The binder covered a surface formed by an exposed β-strand, the helix beside it and several surrounding loops. This surface belonged to an NAD(FAD)-dependent dehydrogenase from Bacillota, and the sequence used may be just one domain of that protein. All structures and binding effects described here were predicted by computation, and none was measured.

Target sequence: MTQRQLTCIGCPMGCQLTATIENGVVTAVTGNTCKRGDSYARKECVAPARTVTGTVRCIGGLTPVVSVRTEGEVPKEKVFDVAHALNTALAHLPIAAGDVVIPDVCGTGVNVIATKSAK

Starting design, a 91-residue minibinder: GNSKREEFEIEKDGITYYIEVEEYDDYVEVNIETSDGREIEIKMSDYSFEEIVSMFKKNAKSFEIEFDEKYGVAIIYFPNFDITFNARLIR

Backbone model:
């Protein structure tokens, strides 16, 4: 039995959570005031994942970068690979919000999409 | 237009972060120098100057920076927002 302390990010209260882990499974969560804290603790202890945001260099228009994010979450262990992909990618303007800038980034099954238009 | 610029320091886990935030037409640039000799550049275009300054100041005890020197990459994680930013490692 292992316990892990977490600060909830699911609401403005920032509840201090305690998750109980047995055999790689969360068996209990305490300290949450809402279901978001429970769900957050269970996910973070077993399968941590992250949304990555940033900018990608672009050419052919009026701006030097386009704002992007991963369309969904990527495994935490892939975050550096994804960040590297963003730093090395080149987008051609114009770009519309929602356009895929990098499909299936780093083999995660997750696309990198533009968060706003760039021209 | 008027560009905005602010410099401040954050001390965390024995390292001093010298942070400069500067507004440009299409993005906000954050430059971070650390007391242990690192320099990081971040470009952010989905956040205002004021939001970015607030992110660093409000998360001064909790943000995490990790480096991959092989690829010249850094990442900055703000746990209170569950947001990870890609960054360029200058040195």
């Amino acid at each position: 039995m292992t316990q892990r302390q977490l600060t909830c990010i699911g609401c403005p209260m920032g509840c201090q959570l305690t998750a109980t882990i047995e055999n790689g499974v969360v068996t209990a969560v305490t300290g949450n005031t809402c279901k978001r804290g429970d769900s957050y603790a269970r996910k973070e202890c077993v399968a941590p994942a992250r949304t990555v945001t940033g900018t990608v260099r672009c050419i052919g228009g009026l701006t030097p970068v386009v704002s992007v994010r991963t369309e969904g979450e990527v495994p935490k262990e892939k975050v550096f690979d994804v960040a590297h992909a963003l730093n090395t990618a080149l987008a051609h303007l114009p770009i519309a919000a929602g356009d895929v800038v990098i499909p299936d980034v780093c083999g995660t099954g997750v696309n990198v999409i533009a968060t706003k238009s760039a021209k | 237009g008027n560009s905005k610029r602010e410099e401040f320091e954050i001390e965390k886990d024995g390292i001093t972060y010298y942070i400069e935030v500067e507004e440009y037409d299409d993005y906000v640039e954050v430059n971070i120098e650390t007391s242990d000799g690192r320099e990081i550049e971040i470009k952010m275009s989905d956040y205002s100057f004021e939001e970015i300054v607030s992110m660093f100041k409000k998360n001064a005890k909790s943000f995490e920076i990790e480096f991959d020197e092989k690829y010249g990459v850094a990442i900055i994680y703000f746990p209170n927002f569950d947001i990870t930013f890609n960054a360029r490692l200058i040195r």

Binder T84 and N86 paired backbone to backbone with the target strand at T51 and T53, while binder V73 and I75 lay against the target helix carrying V79, F80, A83 and H84. Binder loops reached target T63, S67, T115 and K116. Each round applied script-chosen changes to the working design, the best so far, and was judged against it.

Round 1 combined Y71→T and V73→Y. Both original residues rested on target H84, and the valine also touched target A83. The variant was predicted to bind worse. It could not be placed reliably on the target, so its contacts were unknown. Lost aromatic packing or crowding against the helix could each have contributed.

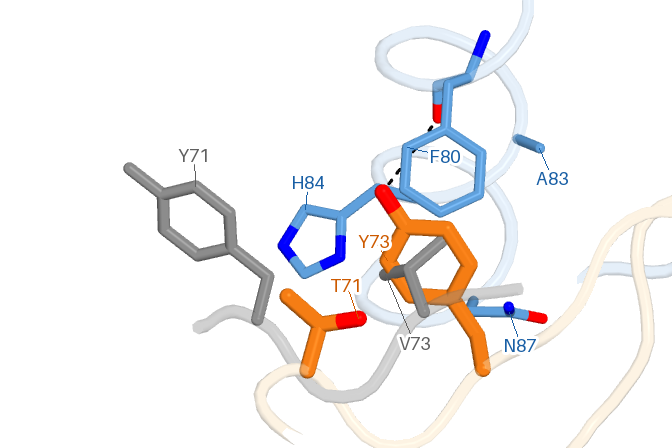
Binder changes Y71→T and V73→Y, with old side chains in gray, new ones in orange, and target F80, A83, H84 and N87 in blue. Each close-up shows one of several predicted models, with close polar atoms joined by dashes; the discussion ignores those that don't recur across predictions.

Round 2 made D82→E and N86→D. Binder D82 touched target I9 near the like-charged target E73. Binder N86, besides its strand pairing, contacted target A83 and L86 and hydrogen-bonded to target N87. The pair came out behind in the prediction, with no dependable binding geometry. Glutamate may have preserved the repulsion, while aspartate may have put a charge in poorly hydrated surroundings.

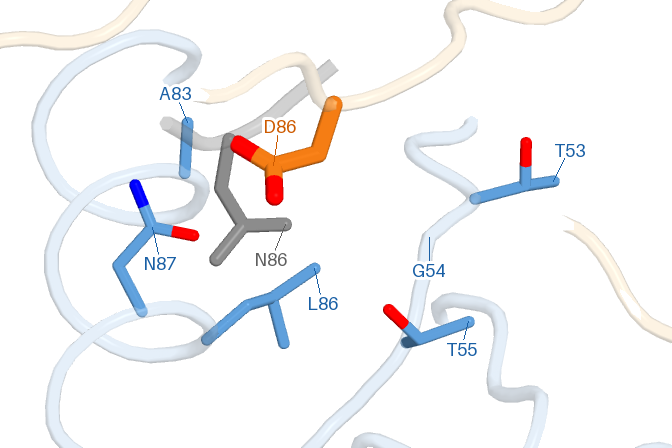
Binder N86→D among target T53, A83, L86 and N87.

Round 3 tried E66→Y, replacing a glutamate that lay against target F80. Predicted binding was about the same. Tyrosine kept that contact, which suggested that an aromatic partner for the target's ring added little here.

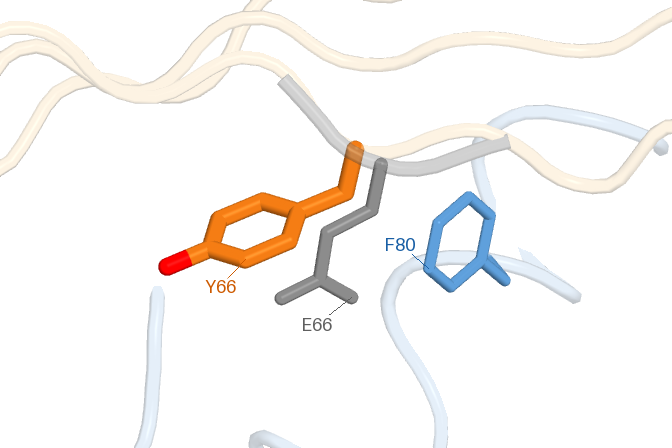
Binder E66→Y beside target F80.

Round 4 paired E66→Q, at that same contact, with T84→K. The threonine had joined in the strand pairing and touched target V52. The combination was computed to be unfavorable, and its placement was uncertain. Threonine suits β-strands, and a long, charged lysine may have fitted poorly, though it was not tested alone.

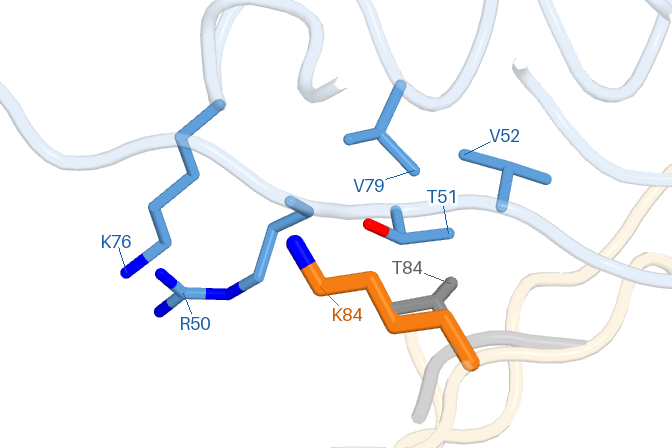
Binder T84→K, overlaid on the earlier pose, near target T51, V52, K76 and V79.

Round 5 introduced I83→T and F85→M at two residues resting on target T53. The result was a predicted loss. No reliable complex emerged, but isoleucine and phenylalanine both favor strands, so their replacement may have weakened packing or the pairing strand itself.

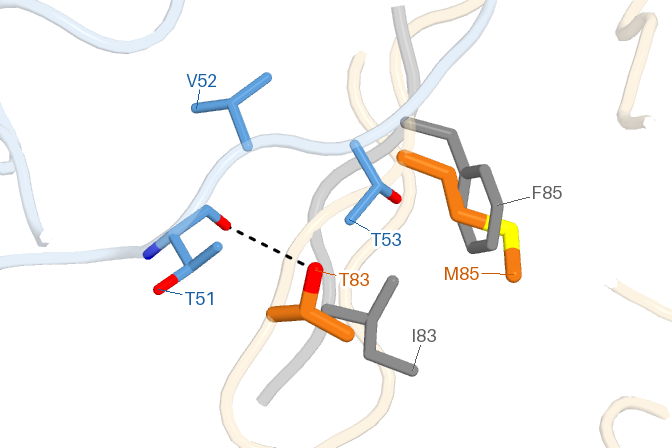
Binder I83→T and F85→M opposite target T51, V52 and T53.

Round 6 made D26→Y and G72→L. The aspartate hydrogen-bonded to target T63, while the glycine only grazed target N87. The variant came out level in the prediction. Tyrosine spread over target L62, T63 and P64, and leucine stayed peripheral. The added packing may have been offset by lost hydrogen bonds, including one between binder T84 and target T51.

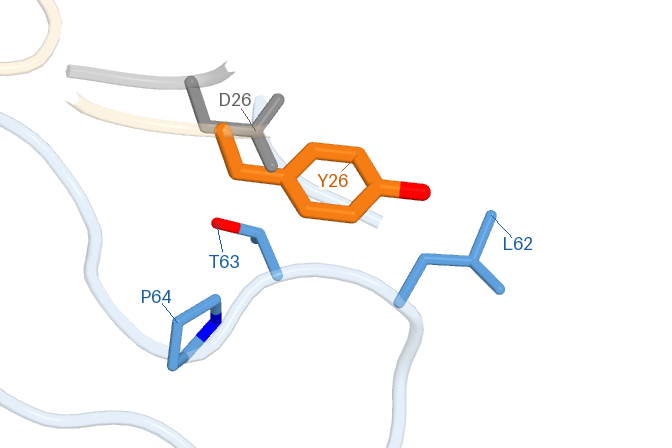
Binder D26→Y beside target L62, T63 and P64.

Round 7 brought P79→W and D82→W. The proline brushed target I9, and the aspartate lay against it. The pair was computed to be roughly neutral. Both tryptophans contacted target I9, and W82 reached target Y40, but binder T84 and F85 lost contacts with the target strand, perhaps cancelling any benefit.

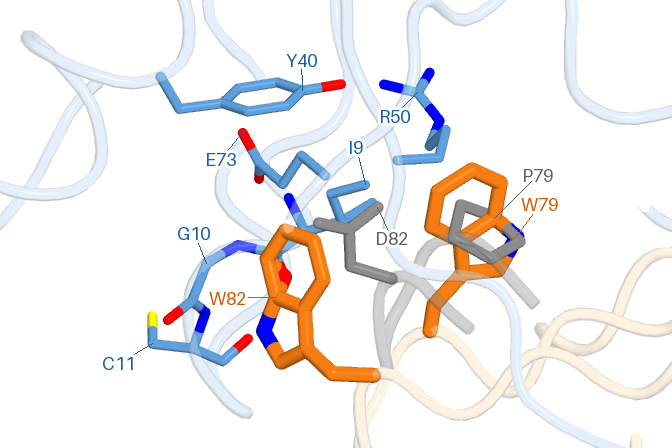
Binder P79→W and D82→W around target I9, Y40, R50 and E73.

Round 8 tested Y77→F, where the tyrosine leaned on target R50. Predicted binding hardly moved. Phenylalanine made the same contact, implying that the hydroxyl was dispensable.

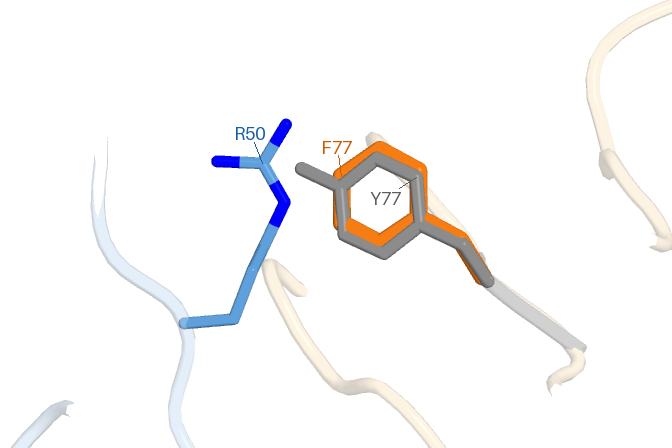
Binder Y77→F next to target R50.

Round 9 combined Y27→R and D68→L, whose original residues touched target V65 and F80, respectively. The variant was predicted to bind far worse and had no trustworthy pose. Arginine was plausibly a poor substitute for a ring against nonpolar valine, although the leucine could also have been responsible.

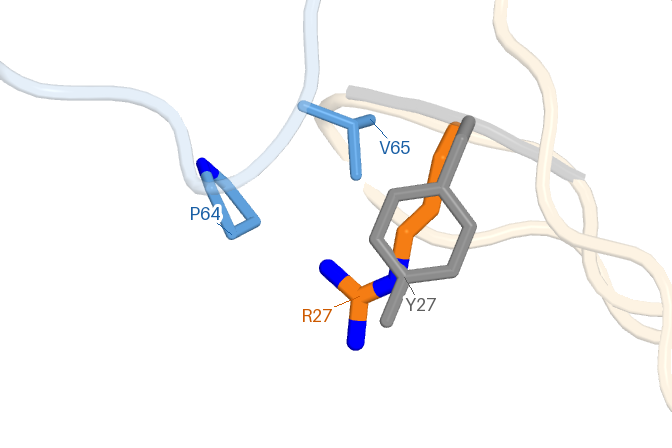
Binder Y27→R, overlaid on the earlier pose, near target P64 and V65.

Round 10 made E66→M and I83→A, at contacts with target F80 and T53, respectively. There was no clear predicted gain or loss. Methionine kept its partner, whereas alanine scarcely reached the target strand, and some contacts elsewhere disappeared. The contacts did not explain why this was tolerated. The starting sequence remained the working design.

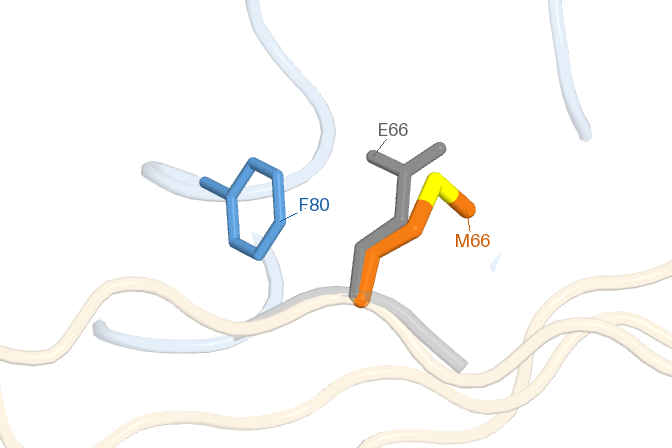
Binder E66→M beside target F80, with the old binder overlaid on the new pose.

Round 11 paired D26→Y with S45→G. The aspartate hydrogen-bonded to target T63, and the serine to target S67 and, through its backbone, target K116. This produced a large predicted gain and became the working design. Tyrosine covered target T63 and P64, glycine kept the backbone bond, and binder P79 settled against target I9. Aromatic packing on proline and a more adaptable loop may have worked together, since the same tyrosine had brought no gain alongside G72→L.

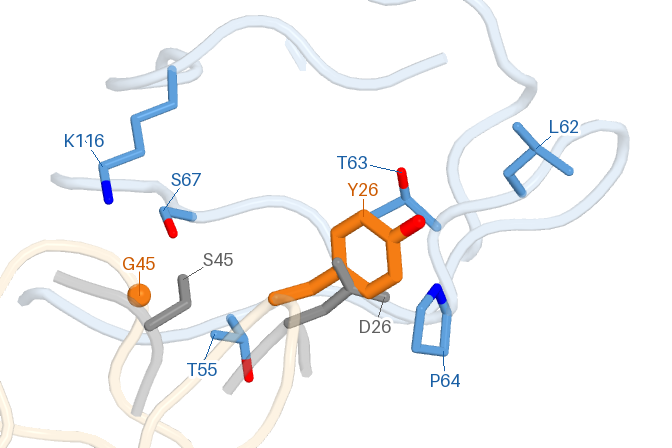
Binder D26→Y and S45→G with target T63, P64, S67 and K116.

Round 12 made Y26→Q and G45→D, replacing the ring on target T63 and P64 and the glycine bonded to target K116. The variant came out far behind in the prediction. Glutamine touched only T63, while aspartate contacted target S67 and exchanged the backbone bond for a salt bridge to K116. That charge pair apparently could not compensate for lost packing or altered loop geometry.

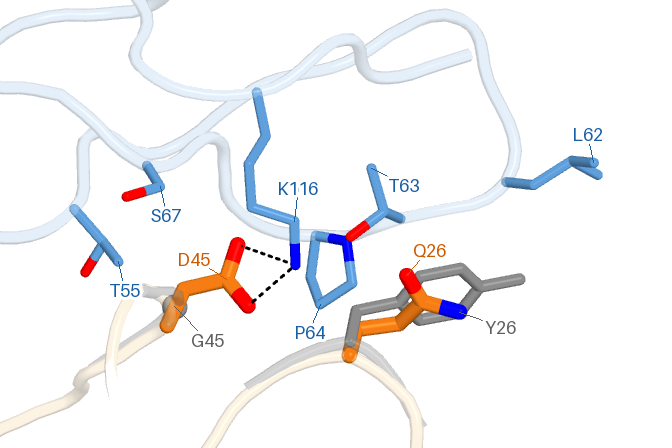
Binder Y26→Q and G45→D with target T63, P64, S67 and K116.

Round 13 tried I75→L, where isoleucine sat against target V79 and F80. The change was computed to be unfavorable. Leucine kept both partners, but binder Y26 lost target P64, and binder A87 lost its bond to target N87. Different branching may have shifted how the whole binder was seated.

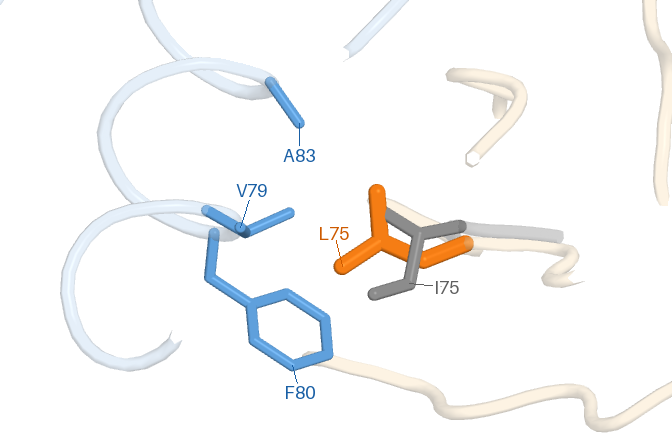
Binder I75→L against target V79, F80 and A83.

Round 14 combined Y26→W and N86→L. The tyrosine covered target T63 and P64, while the asparagine side chain touched target A83 and L86 and bonded to target N87. Predicted binding was essentially unchanged. Both replacements preserved the packing, and the backbone pairing with target T53 survived, though hydrogen bonds to target N87 were lost. Nonpolar contact may have made up the difference.

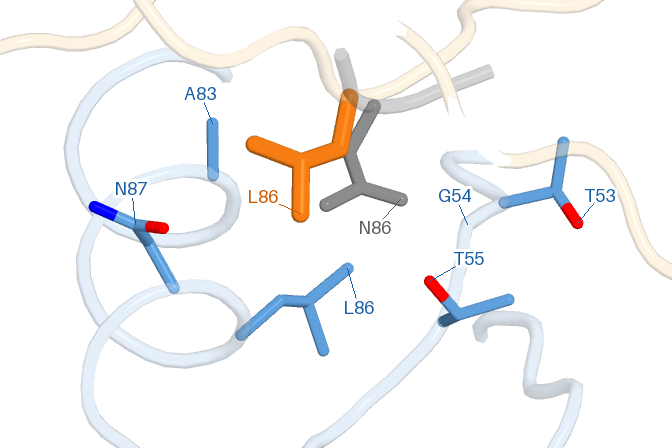
Binder N86→L among target T53, A83, L86 and N87.

Round 15 tested A87→H, at an alanine whose backbone bonded to target N87. The variant was predicted to bind worse. Histidine lost that bond and made only glancing contact, suggesting that its bulk disturbed the backbone's approach.

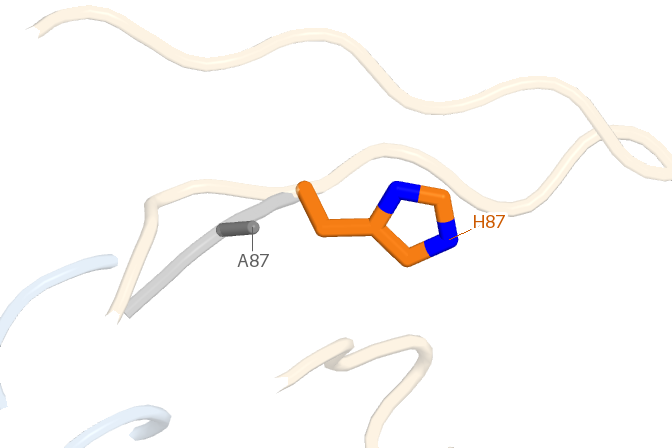
Binder A87→H, with no target residue near enough to be drawn.

Round 16 made D68→S and R88→T. The aspartate lay against target F80, and the arginine skimmed target N87. The pair came out ahead in the prediction and was carried forward. Both positions kept similar contacts, while binder Y71 gained packing on target F80 and D81 and a hydrogen bond to the latter. Those additions had also appeared in rounds 7 and 15 without benefit, so contacts alone did not explain the result.

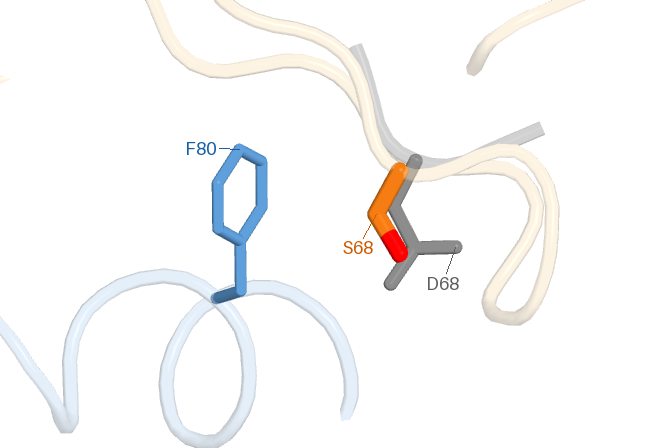
Binder D68→S beside target F80.

Round 17 tried M44→Q, at a methionine with no consistent target contact. The change was computed to be favorable and joined the working design. Glutamine rested on target T53 and hydrogen-bonded to its backbone. Binder K43 traded packing on target T55 for a backbone hydrogen bond, and binder I83 reached target T51. The amide probably extended the polar network along the strand in a way methionine could not.

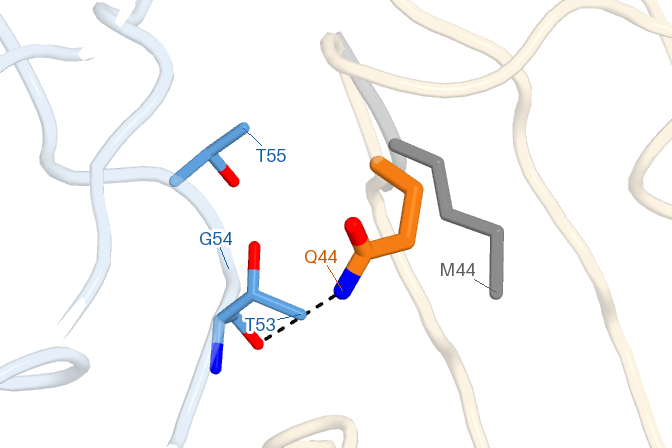
Binder M44→Q alongside target T53, G54 and T55.

Round 18 made G45→S, restoring serine where the glycine backbone bonded to target K116. The designs came out about even in the prediction. Serine kept that bond, added another to K116 and touched target S67, while binder E66 formed a salt bridge with target K76. Glycine therefore seemed inessential in this background, and extra contacts did not guarantee a gain.

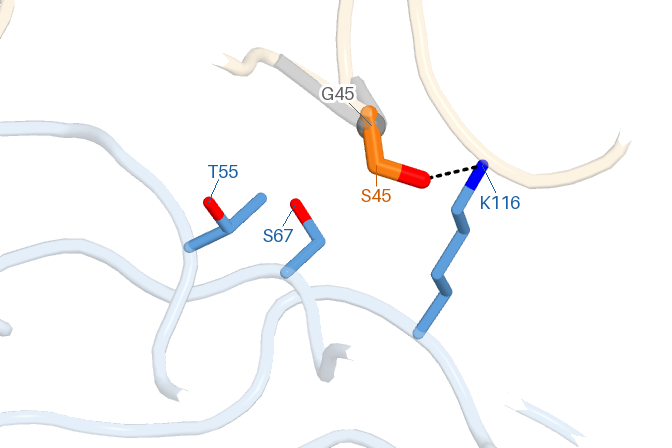
Binder G45→S near target T55, S67 and K116.

Round 19 combined K43→N and E66→K. The original lysine's backbone bonded to target T55, and the glutamate touched target F80. The pair was computed to be about neutral. Asparagine only brushed target G54 and T55, while the new lysine still lay against F80, suggesting that this contact did not depend on charge.

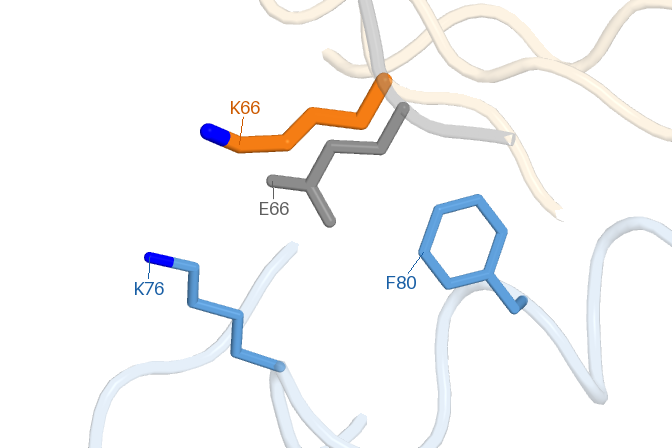
Binder E66→K near target K76 and F80.

The best design overall was the one from round 17, carrying D26→Y, M44→Q, S45→G, D68→S and R88→T. It was predicted to bind far better than the start, and its interface was modelled with confidence.

Final sequence: GNSKREEFEIEKDGITYYIEVEEYDYYVEVNIETSDGREIEIKQGDYSFEEIVSMFKKNAKSFEIEFSEKYGVAIIYFPNFDITFNATLIR

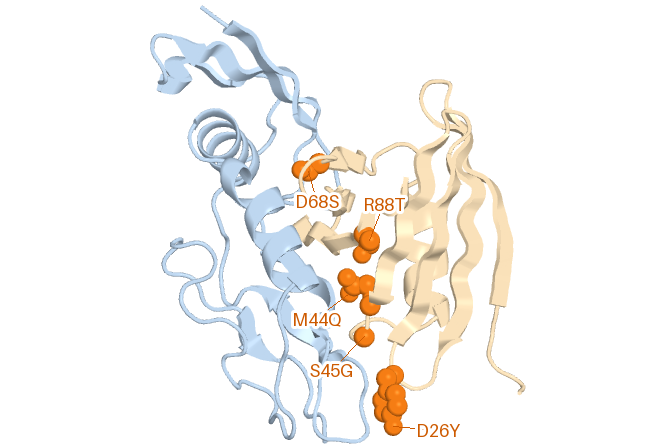
The final complex, with the target in pale blue, the binder in pale orange and side chains differing from the start as orange spheres.

The predictions favored a binder that paired with target T51 and T53 through positions 84 and 86, supported by strand-friendly neighbors and a hydrogen-bonding glutamine at 44. Against the target helix, they favored keeping binder Y71, V73 and I75, with a small residue at 87 and an uncharged one, asparagine or leucine, at 86. At the target loop around P64, the best combinations had aromatic residues at binder 26 and 27, together with glycine or serine at 45 facing target K116. Binder S68 and T88 were favored as a pair, while position 66 accepted varied chemistry.

The clearest things to avoid were leucine at binder 75 and histidine at 87, each a predicted loss alone. New charges at binder 27, 45, 84 and 86 also accompanied predicted losses, though always alongside another change. Overall, the predictions favored well-fitted side chains and intact backbone pairing over simply adding bulk or salt bridges.